# Mutating an antibody Fv against an FHA domain-containing protein

The target is an FHA domain-containing protein from Phycisphaerae.

Target sequence: MSYWLVMKTADAGERPFPISKERTVIGRGPRSDLRIAMPTVAQRHCELILRKDELQLTDLGSDEGTLRNGHRVEHAKLGHSDQLTVGPITFEVRVTRESPGALPELKTGRKASPDPTP

Starting Fv, with VH and VL each numbered sequentially: VH: QVQLKQSGPGLVQPGGSLSITCTVSGFPLATSEIHWVRQSPGKGLEWLGVIAQYNILLYNTPFTSRLSINKDNSKSQVFFKMNSLQSNDTAIYYCARRDNVGDTYFAYWGQGTLVTVSA VL: DIQMTQSPVILSVSPGERVSFSCRASQSISNKLHWYQQRTNGSPRLLIKYASELVSGIPSRFSGSGSGTDFTLSINSVESEDIADYYCQQLRLTVFTFGAGTKLELK

Co-folded model of the target and the binder:
């Protein structure tokens, strides 16, 4: 199984971030694995612990809190379609069971890219 | 349409810093992301890192301690800085952009900036 | 990290000949393999995306095939403008990885 954090982009697209490490620190500071350089994100905001069949979320003492599905948590499990909020960003958790390296199904933004056959 | 233009070449002494500006046009920088890739004789093409929406930063592990990427959305500029350069950091440095969010290739490249580290 | 191995290092062919470039991934990457051309003093230019999708504006003499770990770029009739270095690239997780390249030259 592969876990992803997916955020919406301004053009109605989706941007995935893989959760590939056993431990992923999310924060503003330079020692964060997923660094979000925004004022409302703590230096070390929260962490994700990847186990074989689950993703564990722990708040690391953030002032703004870490939200799971809109609710502040100290510890939680994250599954497919759960929402994780850190500062100004809400990620959707997506899980893929396909071959290694398979991306989740994503919405593509509406920039002037080559579209499907005319 | 989409263009990425880089500041000119640099000569750096060992232990020094490099700085490159990538000026973009044809898309809104604030909601986009800009990647950095270098090309050196020793290691070929190497991905260095990205600055994304919400100032999300991802750096390739070997560069985490000495790489700094920032941007100014109002000027459509991305700033790449790398410290503590040594001779094996001599390379052509590129800024690059994907076609769409979620694509796994680079459709647009800057012209490249040669940085030479000399004794 | 995934290693990308390109072979051969140099291809020498006559104009009009068919040529093939090999790229092998150390682990399966499905079809998420892309090919670039780089002419002397130029930036990389995307040719093929997702193993076999020809990019708009690239001549039809270029084609790509493969999936999993073994991938091939082909030029069915080499022209002088095709003299360049050719690179394969993948993205797995957060890290983009390129092959070391294959140089195409004419005899």
């Amino acid at each position: 199984m592969s876990y992803w954090l997916v955020m919406k982009t301004a053009d109605a697209g989706e941007r995935p971030f893989p959760i590939s490490k056993e431990r992923t620190v999310i924060g503003r500071g330079p020692r964060s694995d997923l660094r979000i350089a925004m004022p409302t994100v703590a230096q070390r905001h929260c962490e994700l612990i990847l186990r074989k069949d689950e993703l564990q979320l722990t708040d690391l003492g953030s002032d703004e809190g870490t939200l799971r599905n809109g609710h502040r948590v100290e510890h939680a499990k994250l599954g497919h379609s759960d929402q994780l909020t850190v500062g100004p960003i809400t990620f959707e958790v997506r899980v893929t069971r396909e071959s290694p390296g398979a991306l989740p199904e994503l919405k593509t933004g509406r920039k002037a890219s080559p579209d499907p056959t005319p | 349409q989409v263009q990425l233009k880089q500041s000119g070449p640099g000569l750096v002494q060992p232990g020094g810093s490099l700085s490159i500006t990538c000026t973009v046009s044809g898309f809104p920088l604030a909601t986009s992301e800009i990647h950095w890739v270098r090309q050196s004789p020793g290691k070929g093409l190497e991905w260095l890192g990205v600055i994304a929406q919400y100032n999300i930063l991802l750096y390739n592990t070997p560069f985490t301690s000495r790489l700094s990427i920032n941007k100014d959305n109002s000027k459509s500029q991305v700033f790449f800085k790398m410290n503590s350069l040594q001779s094996n950091d001599t390379a052509i440095y590129y800024c690059a952009r994907r076609d769409n969010v979620g694509d796994t290739y680079f459709a647009y490249w800057g012209q490249g900036t040669l940085v030479t580290v000399s004794a | 990290d995934i290693q990308m191995t390109q072979s051969p290092v140099i291809l020498s062919v006559s104009p009009g000949e068919r040529v093939s470039f090999s790229c092998r991934a150390s682990q399966s990457i499905s079809n998420k393999l892309h090919w670039y051309q780089q002419r002397t003093n130029g930036s990389p230019r995307l040719l093929i995306k997702y193993a076999s999708e020809l990019v708009s504006g690239i001549p039809s003499r270029f084609s790509g095939s493969g999936s999993g770990t073994d991938f091939t770029l082909s030029i069915n009739s080499v022209e002088s403008e095709d003299i360049a270095d050719y690179y394969c690239q993948q993205l797995r997780l957060t890290v983009f990885t390129f092959g070391a390249g294959t140089k195409l030259e004419l005899k």

All structures and binding outcomes described here are computationally predicted, not measured.

## 1. VH Q53R

VH Gln53, in CDR-H2, lightly brushes the target from Met7 to Ala10. With arginine in its place, the Fv is expected to be a weaker binder. Arg53 rests against target Thr9, but the whole Fv shifts: VL Leu93 reaches target Trp4, while VH Thr31 leaves target Ala10 and VH Val101 leaves target Glu14. The longer side chain may be hard to accommodate. The starting design remains the incumbent, the best so far and the basis for the next variant.

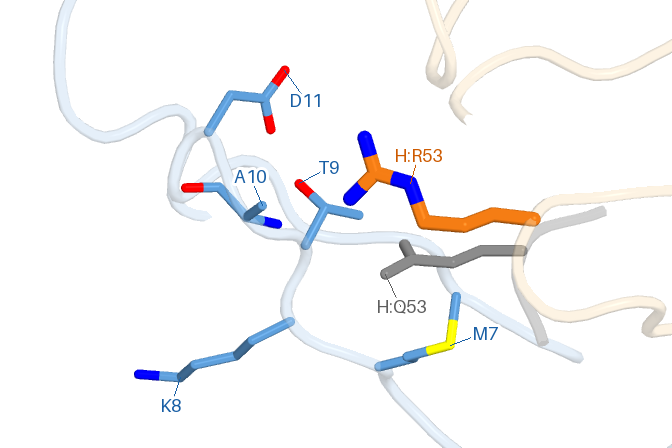
VH Q53R near target Met7 to Asp11, with the old side chain in gray, the new one in orange and target residues in blue. Each close-up shows one of several predicted models, with close polar atoms joined by dashes; the text goes by what most predictions agree on, which may be fewer bonds.

## 2. VH G102T

VH Gly102, in CDR-H3, only grazes target Glu14, Leu103 and Leu106. The calculation favors threonine here. Thr102 settles against target Leu106, although neighboring VH Val101 loses contact with target Glu14. Threonine probably supplies a small nonpolar surface for the leucine, and it may also stiffen the loop. G102T joins the incumbent.

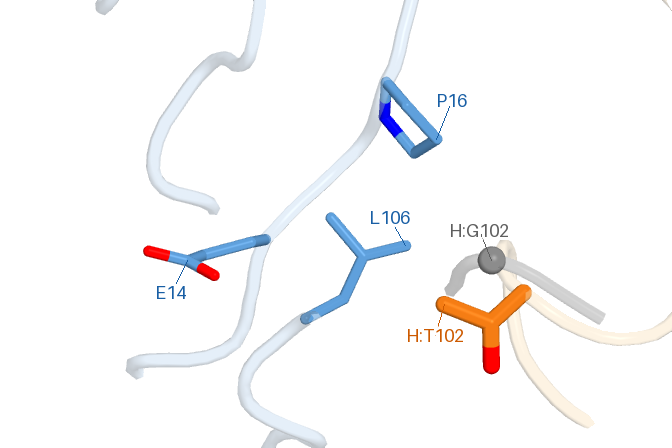
VH G102T with target Glu14, Pro16 and Leu106.

## 3. VH Q53R

In the new incumbent, VH Gln53 lies against target Thr9 and hydrogen-bonds to the backbone of target Ala10. Arginine is disfavored on this background too. It keeps the Thr9 contact and forms a salt bridge with target Asp11, but gives up the hydrogen bond. An exposed ion pair competes with water and may not repay the loss of glutamine's fit. Gln53 stays.

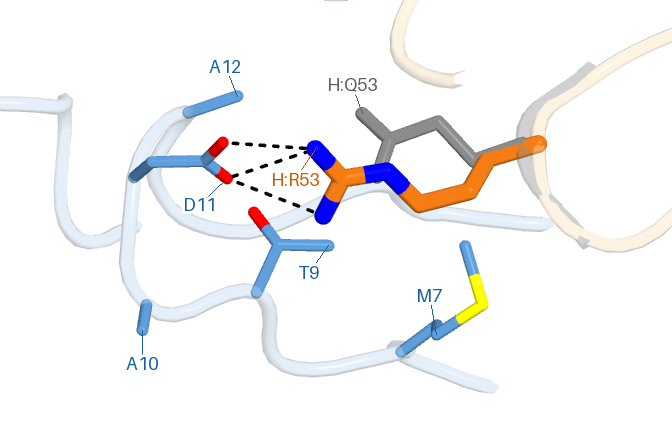
VH Q53R with target Thr9, Ala10 and Asp11.

## 4. VH Y54L

VH Tyr54 lies against the hydrophobic target residues Met7 and Ile89. The leucine variant is expected to be a much weaker binder. Leu54 holds only Ile89, and VH Thr102 loses its contact with target Leu106. Leucine is nonpolar, but it probably covers too little of a patch suited to a broad aromatic ring. The mutation is discarded.

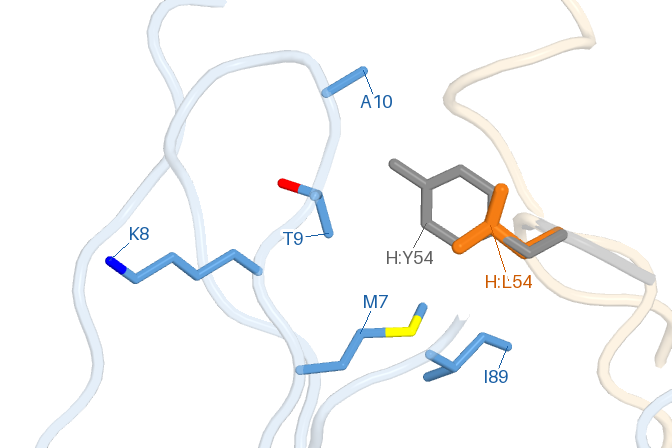
VH Y54L with target Met7 and Ile89.

## 5. VH L58F

VH Leu58 touches target Phe17 and Leu34. Phenylalanine at this position is disfavored by the calculation. The ring lies against target Asp33 instead of either hydrophobic partner, which suggests that it fits poorly in the space leucine occupies. The incumbent is unchanged.

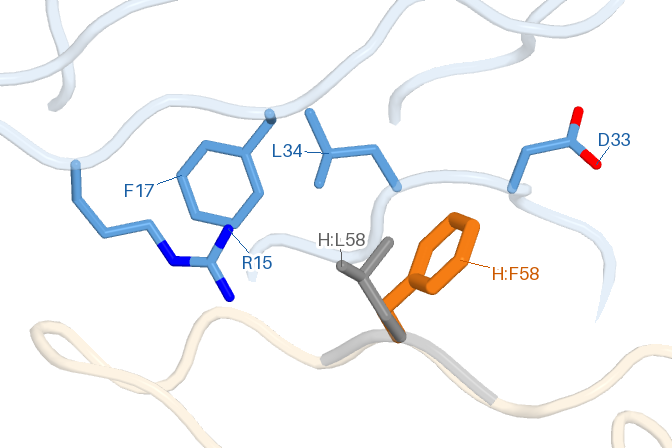
VH L58F with target Phe17, Asp33 and Leu34.

## 6. VH Y54W

VH Tyr54, in contact with target Met7 and Ile89, now becomes tryptophan. This variant is expected to be a stronger binder. Trp54 retains Ile89 and exchanges Met7 for target Met38 and Pro88. The larger ring system plausibly covers more nonpolar surface, and both methionine and proline associate well with aromatic faces. Y54W is carried forward alongside G102T.

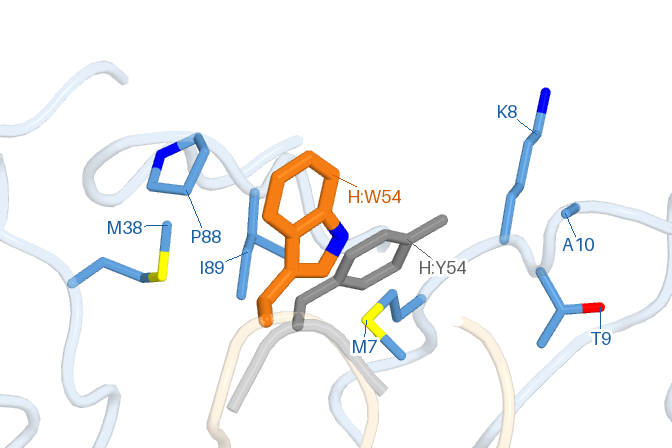
VH Y54W with target Met7, Met38, Pro88 and Ile89.

## 7. VH L58F

With VH Trp54 in place, VH Leu58 rests on target Phe17. Once again, the calculation disfavors phenylalanine. This time the ring touches both Phe17 and Leu34 of the target, so the contacts do not explain the result. Across both backgrounds, the simplest inference is that leucine's smaller, more flexible shape fits better. Leu58 is retained.

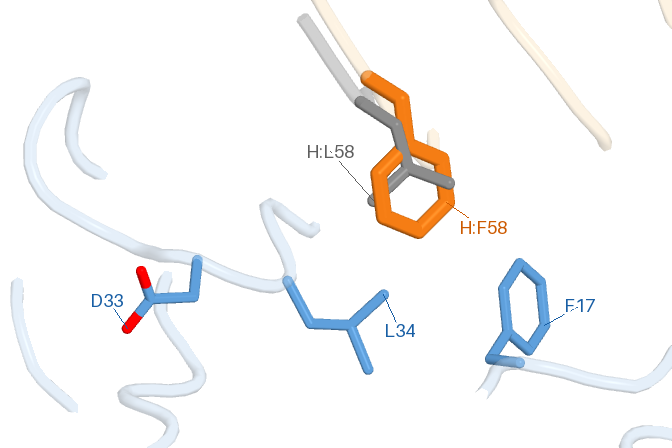
VH L58F with target Phe17, Asp33 and Leu34.

## 8. VH A52I

VH Ala52 has no consistent contact with the target. Replacing it with isoleucine gives what is expected to be a weaker binder. Ile52 reaches target Arg15 and Phe17, but VH Trp54 loses target Met38. The added bulk may displace the rest of CDR-H2, costing more than the new contacts provide. The incumbent keeps alanine.

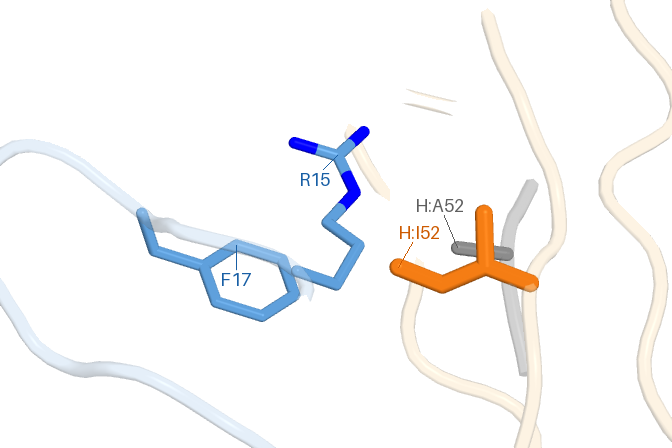
VH A52I with target Arg15 and Phe17.

## 9. VH I56L

VH Ile56 sits among target Met7, Phe17 and Ile89. Its isomer leucine is disfavored. Leu56 leaves Met7, keeps Phe17 and Ile89, and adds target Leu34, Ile36 and Phe91, while VH Leu58 also meets target Leu34. These additions do not account for the outcome. Isoleucine's β-branched shape may suit the site or the loop backbone better, and Ile56 remains.

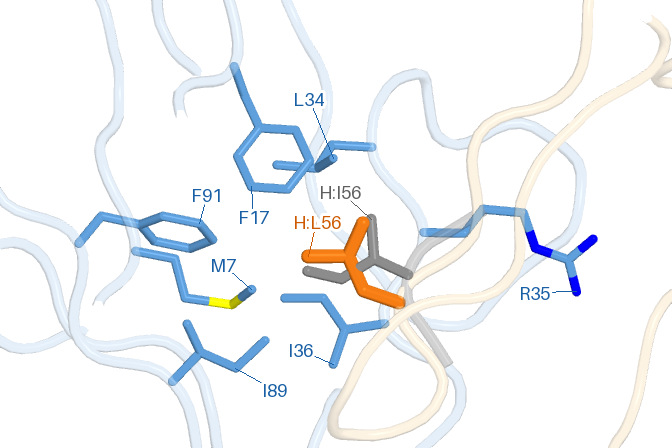
VH I56L with target Met7, Phe17, Leu34, Ile36, Ile89 and Phe91.

## 10. VH Q53S

In the current incumbent, VH Gln53 skims the target from Met7 to Ala10. Shortening it to serine is expected to yield a weaker binder. Ser53 makes only glancing contact with target Met7 and Asp115, and VH Trp54 picks up target Pro116. Since a longer and a shorter residue both fare worse, glutamine may have the appropriate reach for this stretch. It is kept.

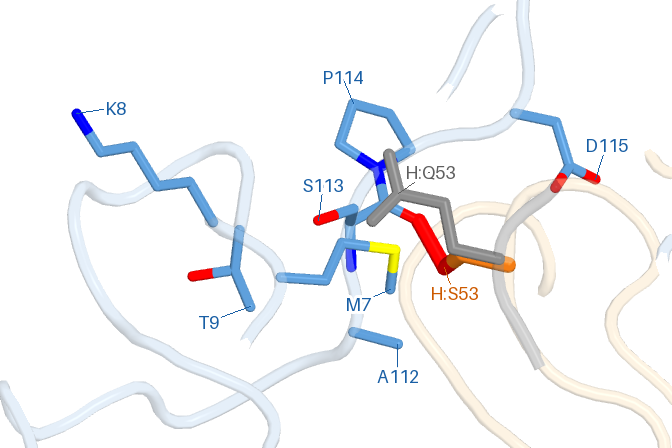
VH Q53S with target Met7 to Thr9 and Ala112 to Asp115.

## 11. VL R92Y

VL Arg92, in CDR-L3, has only faint contact with target Pro100 and Gly101. Tyrosine is favored by the calculation. Tyr92 lies against Pro100, and an aromatic ring is probably a better partner for proline than a flexible, charged chain. R92Y enters the incumbent with the two VH mutations.

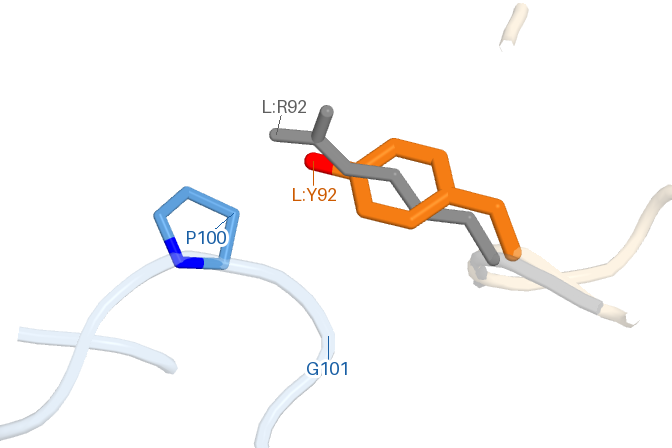
VL R92Y with target Pro100 and Gly101.

## 12. VH L57Y

VH Leu57 lies against target Arg35, and their backbones share a hydrogen bond. The calculation strongly disfavors tyrosine here. Tyr57 preserves both interactions and adds target Ala37, but its neighbors rearrange. VH Trp54 trades target Met38 and Pro88 for Met7, and the VH Asn55 side chain loses its hydrogen bond to the target Ala37 backbone. VH Gln53 gains contact with target Thr9 and a hydrogen bond to the Ala10 backbone, evidently without compensating. The ring probably pushes the loop out of its preferred seat, and the variant is dropped.

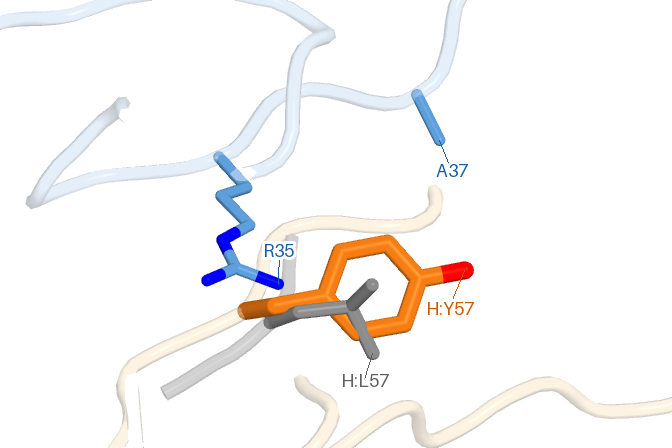
VH L57Y with target Arg35 and Ala37.

## 13. VH N55V

VH Asn55 touches target Ala37 and Met38, and hydrogen-bonds to the Ala37 backbone through both its own backbone and its side chain. With valine, the Fv is expected to be a far weaker binder. Val55 keeps the backbone bond and the Ala37 contact, but loses Met38 and cannot form the side-chain bond. Elsewhere, VH Gln53 engages target Thr9 and the Ala10 backbone, and VH Leu58 reaches target Leu34. The missing amide is a likely cause, and valine may also strain the turn. Asn55 stays.

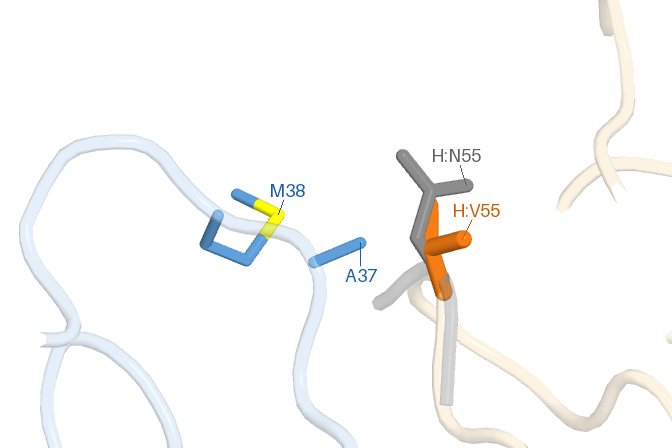
VH N55V with target Ala37 and Met38.

## 14. VH T102F

VH Thr102 rests against target Leu106. Enlarging it to phenylalanine is disfavored. Phe102 contacts target Thr108 instead, perhaps because the ring is too large to sit beside the leucine. The incumbent keeps threonine.

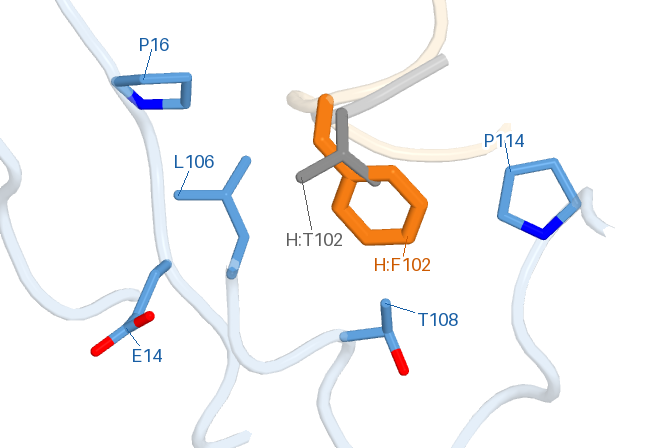
VH T102F with target Leu106 and Thr108.

## What the target wants from a binder

The best design carries VH Y54W, VH G102T and VL R92Y. It is expected to be a much stronger binder than the starting Fv, and its interface is predicted with confidence.

Final sequence: VH: QVQLKQSGPGLVQPGGSLSITCTVSGFPLATSEIHWVRQSPGKGLEWLGVIAQWNILLYNTPFTSRLSINKDNSKSQVFFKMNSLQSNDTAIYYCARRDNVTDTYFAYWGQGTLVTVSA VL: DIQMTQSPVILSVSPGERVSFSCRASQSISNKLHWYQQRTNGSPRLLIKYASELVSGIPSRFSGSGSGTDFTLSINSVESEDIADYYCQQLYLTVFTFGAGTKLELK

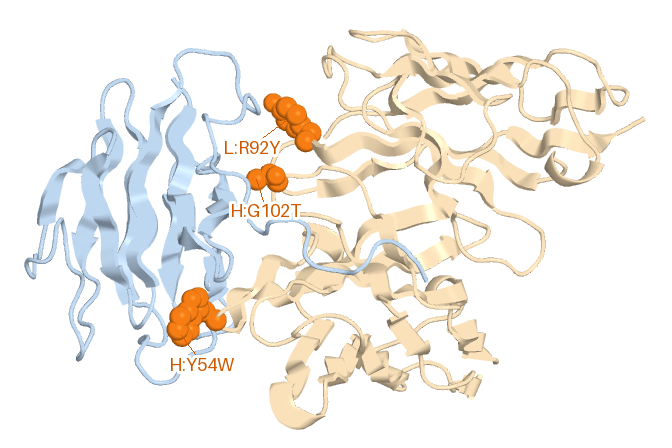
The final complex, with the target in pale blue, the Fv in pale orange and side chains that differ from the start as orange spheres.

CDR-H2 carries much of the modelled interface. The predictions favor a large aromatic at VH 54, against target Met38, Pro88 and Ile89. They favor isoleucine at VH 56, among target Met7, Phe17 and Ile89, and leucine at VH 58, beside target Phe17. VH Asn55 and Leu57 hydrogen-bond to the target backbone at Ala37 and Arg35, and the replacement tried at each is strongly disfavored even though the backbone-to-backbone bonds survive. Alanine is preferred at VH 52 and glutamine at VH 53.

Around this core, the predictions favor a compact threonine at VH 102 for target Leu106 and tyrosine at VL 92 for target Pro100. The salt bridge from VH Glu33 to target Arg15 persists, as do the contacts of VL Leu93 and Thr94 with target Pro18, although no variant tests them.

The calculation argues against added bulk at VH 52, 57 and 58, a large ring at VH 102, a smaller aliphatic residue at VH 54, and loss of the amide at VH 55. Extra contacts or a new salt bridge do not ensure stronger predicted binding. The favored mutations enlarge an existing aromatic contact or firm up a marginal one.